# A nanobody against a Streptomyces phosphopantetheine-binding protein

The starting design was a 126-residue nanobody (VHH) set against a largely helical face of a phosphopantetheine-binding protein from Streptomyces.

Target sequence: MERQDFYRTFSGILRTIRAPREFPDPAPDDNLWDLGHLDSFAMVELLIHLEELTGQEITLTADSLRNFHTMERIYDSYFAKEAA

Starting nanobody: QVQLVESGGGLVQAGGSLRLSCAASGNIYSIRVMGWYRQTPGSQRELVATIRYDDTNYAGNTNYVDSVKGRFTISGDNAKNTVYLQMSSLKPEDTAVYYCNLFQFSEVDEEMGLYWGQGTQVTVSS

Predicted complex (target, then binder):
């Protein structure tokens, strides 16, 4: 999945989860938790949507919380080209 | 690592009540969200209700889907790592498999986990 397509799709998912709250698209390096787009309630909904988007289970690892700070970290962890 | 056991589902007439229970066992963190989702055949799981546990205030952090507000109440027993869903004024539209879930994280260890129960059937007859 291309990076810019992911950022657009992810912003749409956030709007679905946070509806009817309105907000501008976050920048790739905006901290989603500091902006209030993600919290412990929103994470369950987000993971459900991301697994549907990838068609496979999102594997949570020791560093997973850090990987969910920004859109670019989420993309690099789960949606970029095949990792080693 | 974490197991969730739901109970309390079954068949009930419209207007009736049921109480669902979900007990969590295993490595349970102090900061976690538990709750219920429901699913009918051919649809995605839908949020029903969630409750957040933390070190400060557990009972003040609930969330409900609009369609169940005023009819369903989520509550918890932190000492037993158990949440309850009191369902009242049940409608045929509430018929679904109800899944308990638990999402938890540790900022110190930077770890997250999402766990689901096997589901319990709720059937509301007209």
């Amino acid at each position: 999945m291309e990076r810019q397509d992911f950022y657009r799709t992810f912003s749409g998912i956030l709007r679905t989860i946070r509806a009817p709250r309105e907000f501008p698209d976050p920048a790739p390096d905006d901290n989603l938790w500091d902006l209030g787009h993600l919290d412990s309630f929103a994470m369950v909904e987000l993971l459900i949507h991301l697994e549907e988007l990838t068609g496979q289970e999102i594997t949570l690892t020791a560093d997973s919380l850090r990987n969910f700070h920004t859109m670019e970290r989420i993309y690099d962890s789960y949606f970029a080209k095949e990792a080693a | 690592q974490v197991q969730l056991v739901e109970s309390g589902g079954g068949l009930v007439q419209a207007g009736g009540s049921l109480r669902l229970s979900c007990a969590a066992s295993g490595n349970i963190y102090s900061i976690r969200v538990m709750g219920w989702y429901r699913q009918t055949p051919g649809s995605q799981r839908e949020l029903v209700a969630t409750i957040r546990y933390d070190d400060t205030n557990y009972a003040g952090n609930t969330n409900y889907v609009d369609s169940v507000k005023g009819r369903f109440t989520i509550s918890g027993d932190n000492a037993k790592n158990t949440v309850y869903l009191q369902m009242s004024s049940l409608k045929p539209e509430d018929t679904a498999v109800y899944y308990c879930n638990l999402f938890q994280f540790s900022e110190v260890d930077e770890e997250m986990g999402l766990y689901w129960g096997q589901g319990t059937q709720v059937t509301v007859s007209s």

Numbering runs sequentially along each chain, without an antibody scheme. The nanobody's CDR1, CDR2 and neighboring framework gathered around target Ser40 and Phe41, while framework Tyr37 and Trp116 lay against target Ile48. In CDR3, Phe103 and Leu114 together covered target Met43, Val44 and Leu47. Binder Met112 sat among target Met43, Leu60, Ser64, Leu65 and Phe68, and binder Glu110 formed a salt bridge with target Arg66.

All structures and binding effects here came from computation rather than experiment. Each variant was compared with the baseline, the best design up to that point, and its substitutions were kept only if it did better.

## CDR2 and CDR3 along the helical face

The first variant changed arginine 52 to serine and leucine 114 to tyrosine, and it performed about as well as the baseline in silico. In CDR2, Ser52 gave up the arginine's hydrogen bond to target Ser40 and its contact with Phe41. In CDR3, Tyr114 kept target Leu47, exchanged Val44 for Leu60 and hydrogen-bonded to Glu51. Gains and losses may have cancelled, and the starting design remained the baseline.

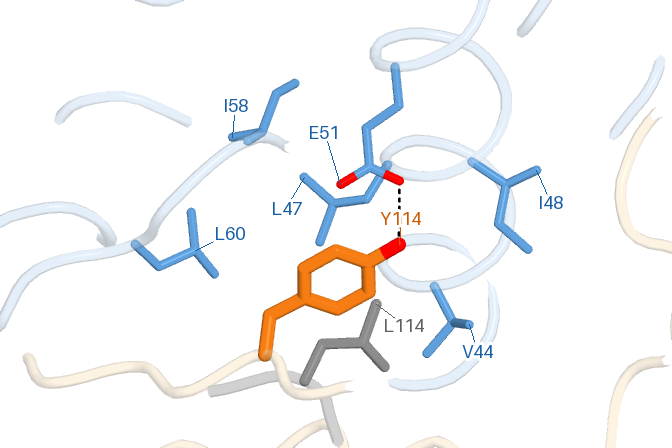
Leucine 114 to tyrosine, with the old side chain gray, the new one orange, and target residues including Leu47, Glu51 and Leu60 blue. The close-ups each come from a single predicted structure, whose polar contacts are dashed; the discussion ignores those that don't recur across predictions.

Changing glutamate 111 to methionine and glycine 113 to phenylalanine was predicted to diminish binding. Glu111 had rested on target Ala62, and Gly113 had grazed target Leu60. The variant could not be placed reliably, perhaps because CDR3 needed glycine's small size or flexibility.

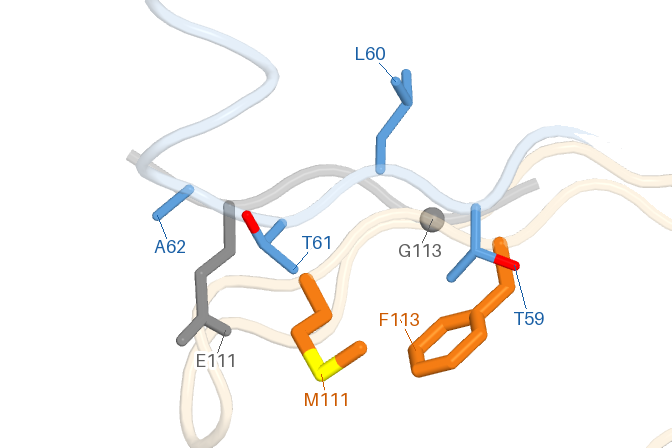
Glutamate 111 to methionine and glycine 113 to phenylalanine, near target Leu60 and Ala62.

A variant with phenylalanine 103 to methionine and glutamate 110 to lysine underperformed in silico. Its position on the target was uncertain, but lysine put a positive charge where glutamate had paired with target Arg66, a plausible source of repulsion.

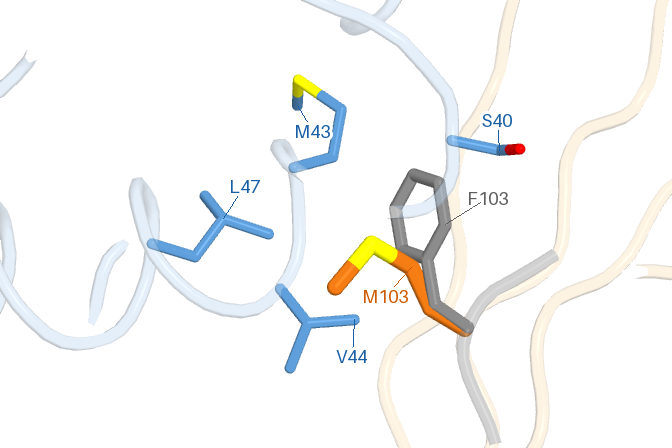
Phenylalanine 103 to methionine, overlaid on the baseline pose beside target Met43 and Val44.

Aspartate 109 to tryptophan, with glutamate 111 to asparagine, was predicted to destabilize the complex. Asp109 had made no lasting contact, whereas Glu111 had touched target Ala62. No dependable arrangement emerged to explain the loss.

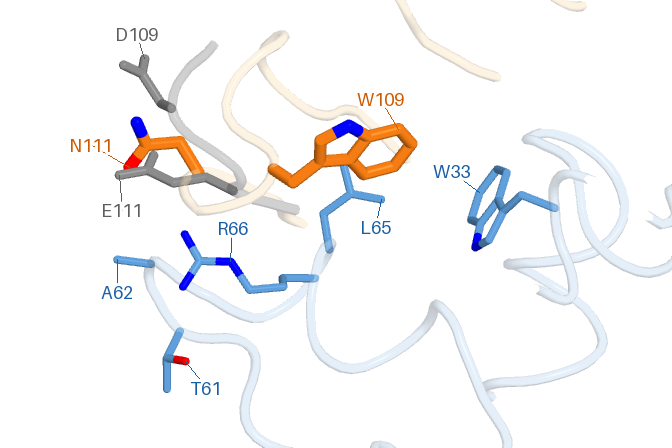
Aspartate 109 to tryptophan and glutamate 111 to asparagine, overlaid on the baseline pose near target Ala62, Leu65 and Arg66.

Next came arginine 52 to leucine and phenylalanine 105 to valine, which were predicted to diminish binding. Both original residues had met target Ser40. The new geometry was unclear, although leucine could not supply arginine's hydrogen bond and valine offered less reach than phenylalanine.

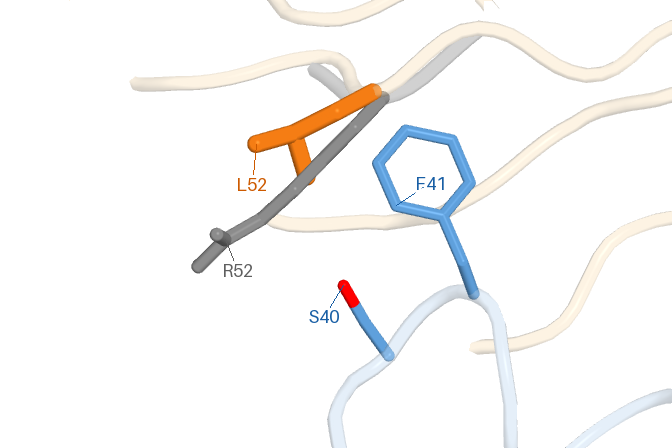
Arginine 52 to leucine, overlaid on the baseline pose beside target Ser40 and Phe41.

Combining valine 33 to leucine with arginine 52 to tyrosine gave a variant that underperformed in silico. Val33, in CDR1, had shared target Ser40 and Phe41 with Arg52. A longer branch beside a rigid ring may have crowded this spot, but the model was too uncertain to show it.

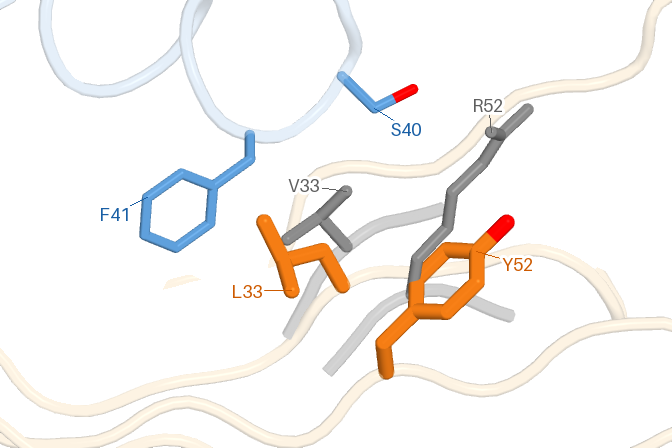
Valine 33 to leucine and arginine 52 to tyrosine, with target Ser40 and Phe41.

## Around target Arg66 and Phe41

Glutamate 110 to aspartate and leucine 114 to phenylalanine were together predicted to boost binding. The shorter Asp110 kept the salt bridge to target Arg66 and added packing and a hydrogen bond to that residue's backbone, despite approaching the negative target Asp63. Phe114 retained target Val44 and Leu47 while extending to Glu51 and Leu60, as a broad ring can. Either substitution could have supplied the gain, and both entered the baseline.

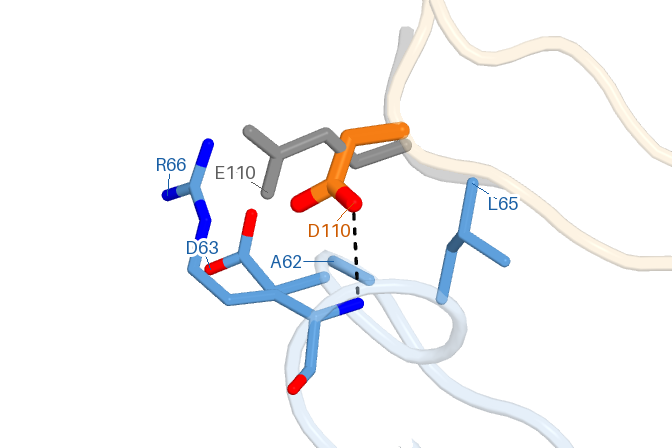
Glutamate 110 to aspartate, with target Asp63, Leu65 and Arg66.

With threonine 50 to tyrosine and arginine 52 to glutamate, the next variant outperformed that baseline in silico by a wide margin. Thr50 had only brushed target Phe41, whereas Tyr50 packed against it, and binder Phe105 gained contacts with target Trp33 and Leu65. Glu52 lost the arginine's contacts and lay near the like-charged target Asp39. Aromatic packing therefore seemed the likelier benefit, though the substitutions were not tested separately. Both were carried forward.

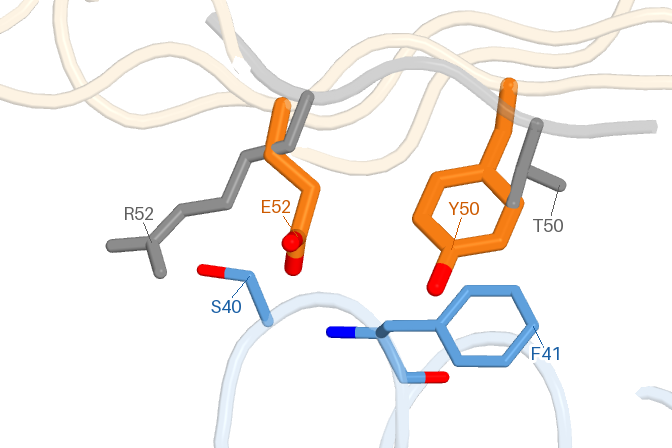
Threonine 50 to tyrosine and arginine 52 to glutamate, beside target Ser40 and Phe41.

Changing tyrosine 50 to glutamate and aspartate 110 to glycine was predicted to destabilize the complex greatly. Glu50 still reached target Phe41, but offered a charged group to a nonpolar ring. Gly110 made a backbone hydrogen bond to target Leu65 but had no side chain to pair with Arg66. Both sites probably suffered.

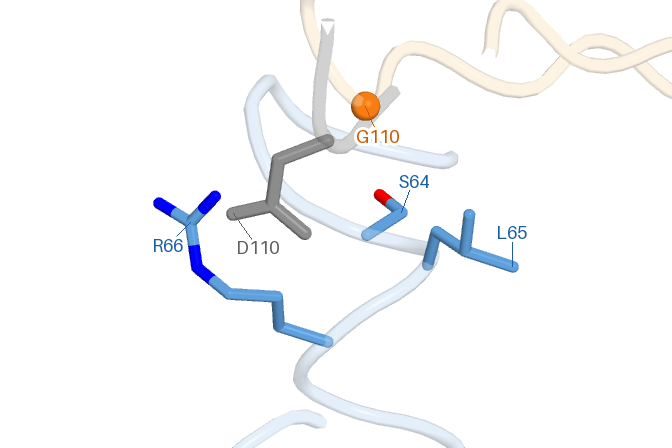
Aspartate 110 to glycine, with target Ser64, Leu65 and Arg66.

The variant carrying glutamate 52 to valine and serine 106 to arginine underperformed badly in silico. Valine removed the like-charge pairing with target Asp39, yet neither new residue held a steady contact. Binder Phe105 lost target Trp33 and Ser40, and binder Glu107 lost target Leu65, suggesting that a disturbed CDR3 outweighed any electrostatic relief.

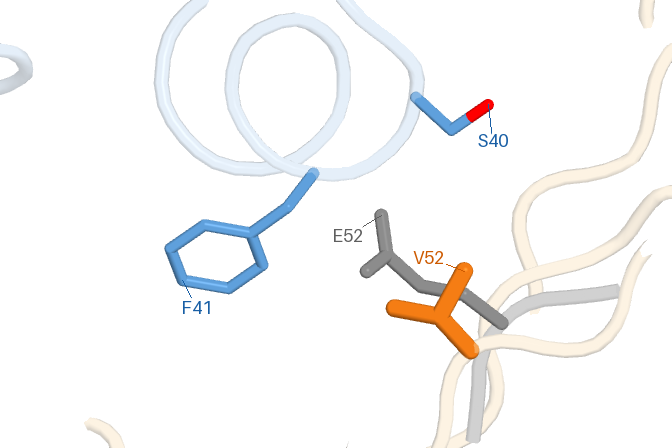
Glutamate 52 to valine, near target Ser40 and Phe41.

Phenylalanine 103 to leucine, paired with aspartate 110 to methionine, was predicted to stabilize the complex. The smaller Leu103 kept target Met43 and Val44 but released Ser40 and Leu47. Met110 gave up the salt bridge and lay along target Asp63, Leu65, Arg66 and His69, with backbone hydrogen bonds to Ser64 and Leu65. Broad packing by a flexible side chain may have been worth more than the charge pair. This variant became the baseline.

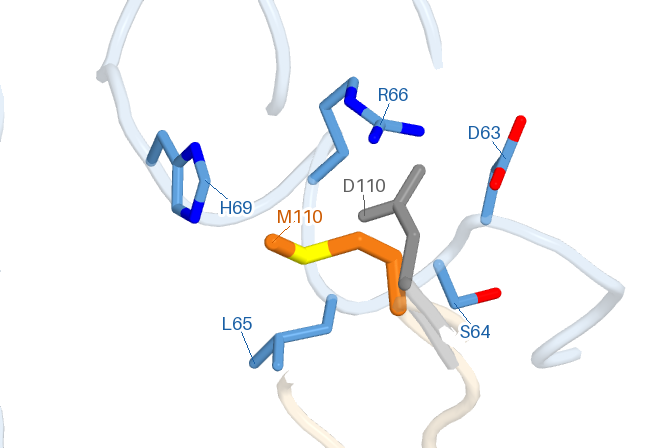
Aspartate 110 to methionine, among target Asp63, Leu65, Arg66 and His69.

## The rim of the interface

Arginine 32 to methionine and aspartate 109 to tryptophan were predicted to diminish binding sharply. The original residues had only skimmed target Ser40 and Asp63, respectively, and their hydrophobic replacements found no stable partner. Binder Val33 lost target Phe41, and binder Met110 lost target His69, so the harm may have been indirect.

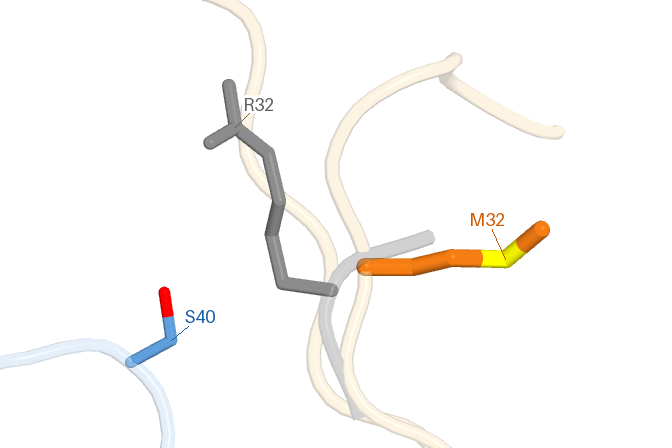
Arginine 32 to methionine, near target Ser40.

A variant with methionine 34 to arginine and threonine 56 to asparagine heavily underperformed in silico. Neither position engaged the target steadily, before or after. However, binder Val33 slipped from target Phe41, and binder Met110 lost its hydrogen bond to target Ser64. This CDR1 methionine usually points into a nanobody's core, where a charge could have distorted the fold.

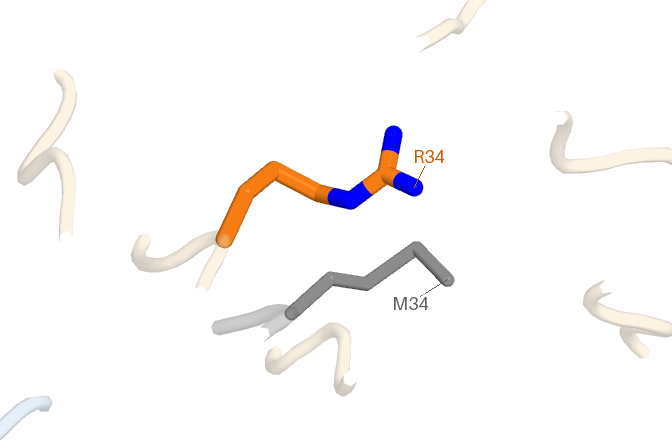
Methionine 34 to arginine, with no target residue near enough to draw.

## Nonpolar contacts of CDR2 and CDR3

Changing tyrosine 50 to isoleucine and methionine 110 to leucine was predicted to diminish binding. Ile50 still met target Phe41, though without an aromatic ring. Leu110 preserved the backbone hydrogen bonds but no longer reached target Asp63 or His69. Shape and reach apparently mattered beyond hydrophobicity alone.

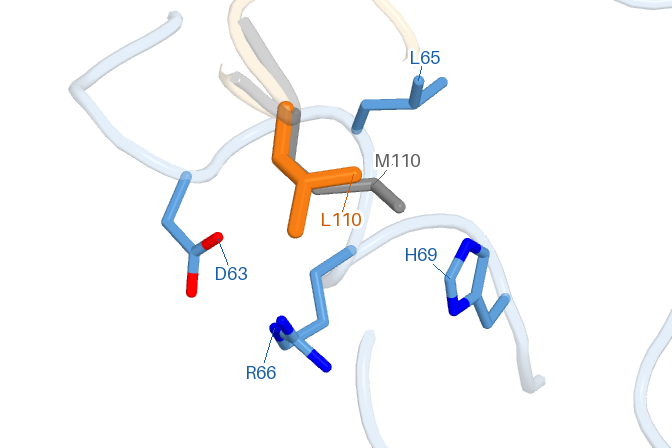
Methionine 110 to leucine, with target Asp63, Leu65, Arg66 and His69.

Arginine 32 to tyrosine, with leucine 103 to glutamate, was predicted to destabilize the complex severely. No trustworthy binding mode was found. Leu103 had lain against target Met43 and Val44, where burying a carboxylate would probably have been costly.

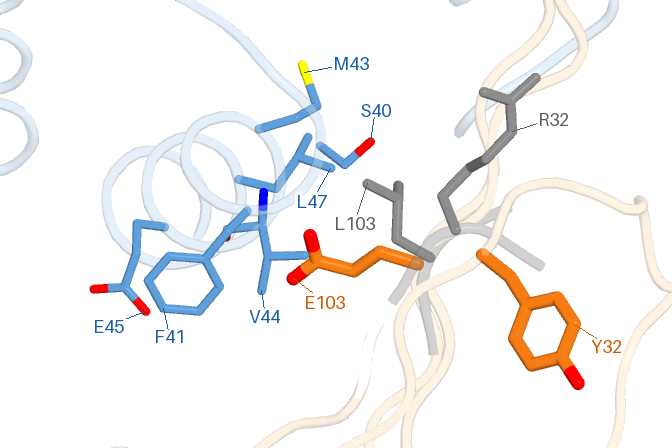
Leucine 103 to glutamate and arginine 32 to tyrosine, overlaid on the baseline pose with target Ser40, Met43 and Val44.

Returning tyrosine 50 to threonine and phenylalanine 114 to leucine produced a variant that greatly underperformed in silico. It lacked the rings that had covered target Phe41 and the patch of Val44, Leu47 and Glu51, and its placement was uncertain. At least one of those rings therefore seemed important.

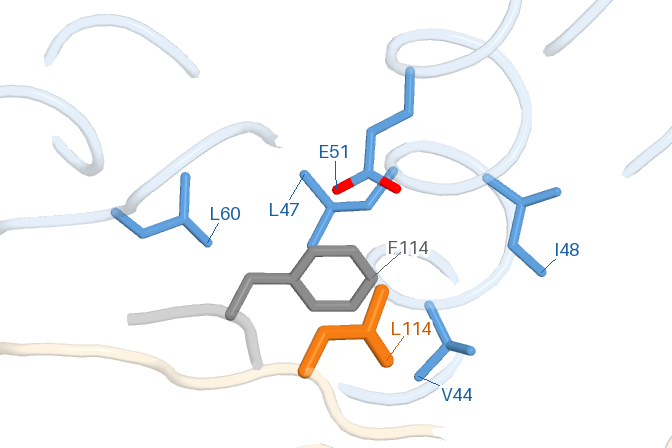
Phenylalanine 114 to leucine, with target Val44, Leu47 and Glu51.

Together, leucine 103 to isoleucine and methionine 112 to serine were predicted to diminish binding steeply. The complex could not be modelled with confidence. A small polar serine was unlikely to fill the space among target Met43, Leu60, Leu65 and Phe68, although isoleucine's different branching may also have contributed.

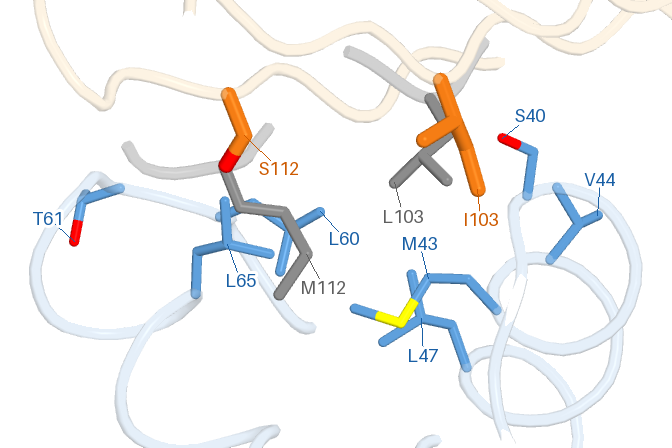
Methionine 112 to serine and leucine 103 to isoleucine, with target Met43, Val44, Leu60 and Leu65.

Tyrosine 50 to aspartate and phenylalanine 114 to lysine were predicted to destabilize the complex markedly. No convincing fit emerged, plausibly because charges had replaced the rings facing nonpolar target Phe41, Val44 and Leu47.

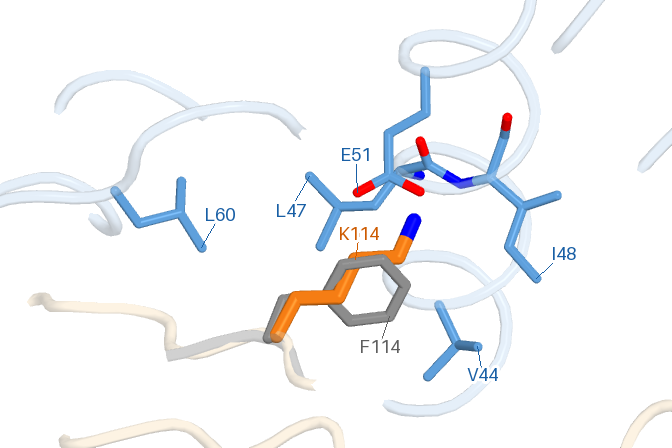
Phenylalanine 114 to lysine, overlaid on the baseline pose beside target Val44, Leu47 and Glu51.

The variant with leucine 103 to isoleucine and methionine 110 to leucine underperformed in silico by a large margin. Its contacts could not be assigned reliably. Leu110 had earlier fallen short of target Asp63 and His69, and isoleucine, branched close to the backbone, may have fitted poorly against target Met43 and Val44.

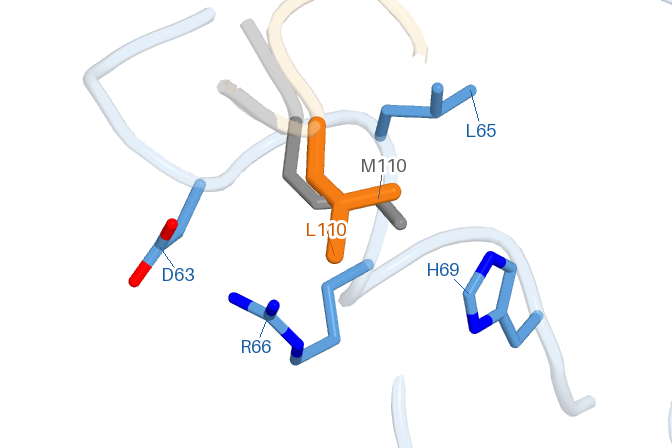
Methionine 110 to leucine, overlaid on the baseline pose with target Asp63, Arg66 and His69.

## The interface as a whole

The best design carried threonine 50 to tyrosine, arginine 52 to glutamate, phenylalanine 103 to leucine, glutamate 110 to methionine (by way of aspartate) and leucine 114 to phenylalanine. It far outperformed the starting design in silico, and its interface was predicted with confidence.

Final nanobody: QVQLVESGGGLVQAGGSLRLSCAASGNIYSIRVMGWYRQTPGSQRELVAYIEYDDTNYAGNTNYVDSVKGRFTISGDNAKNTVYLQMSSLKPEDTAVYYCNLLQFSEVDMEMGFYWGQGTQVTVSS

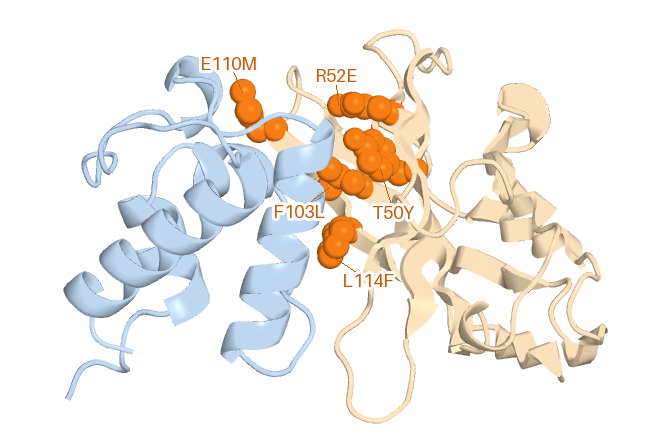
The final complex, with the target pale blue, the binder pale orange and the side chains that differ from the start as orange spheres.

The predictions favored a binder that covered the target's nonpolar helical surface with closely fitting side chains. That meant aromatic rings at binder position 50, against target Phe41, and at 114, against target Val44 and Leu47, with leucine at 103 over target Met43 and Val44. Long, flexible methionines suited position 110, spanning target Asp63 to His69, and position 112, reaching target Leu60 and Phe68. Binder Val33, Tyr37, Phe105 and Trp116 completed the surface, with Tyr37 and Trp116 hydrogen-bonding to target Glu45 and Glu51, respectively.

The predictions disfavored charges at binder positions 50, 103 and 114, isoleucine at 103, glycine, lysine or leucine at 110, serine at 112, and bulky rim residues with no partner. Because substitutions always came in pairs, each single-position preference remained an inference.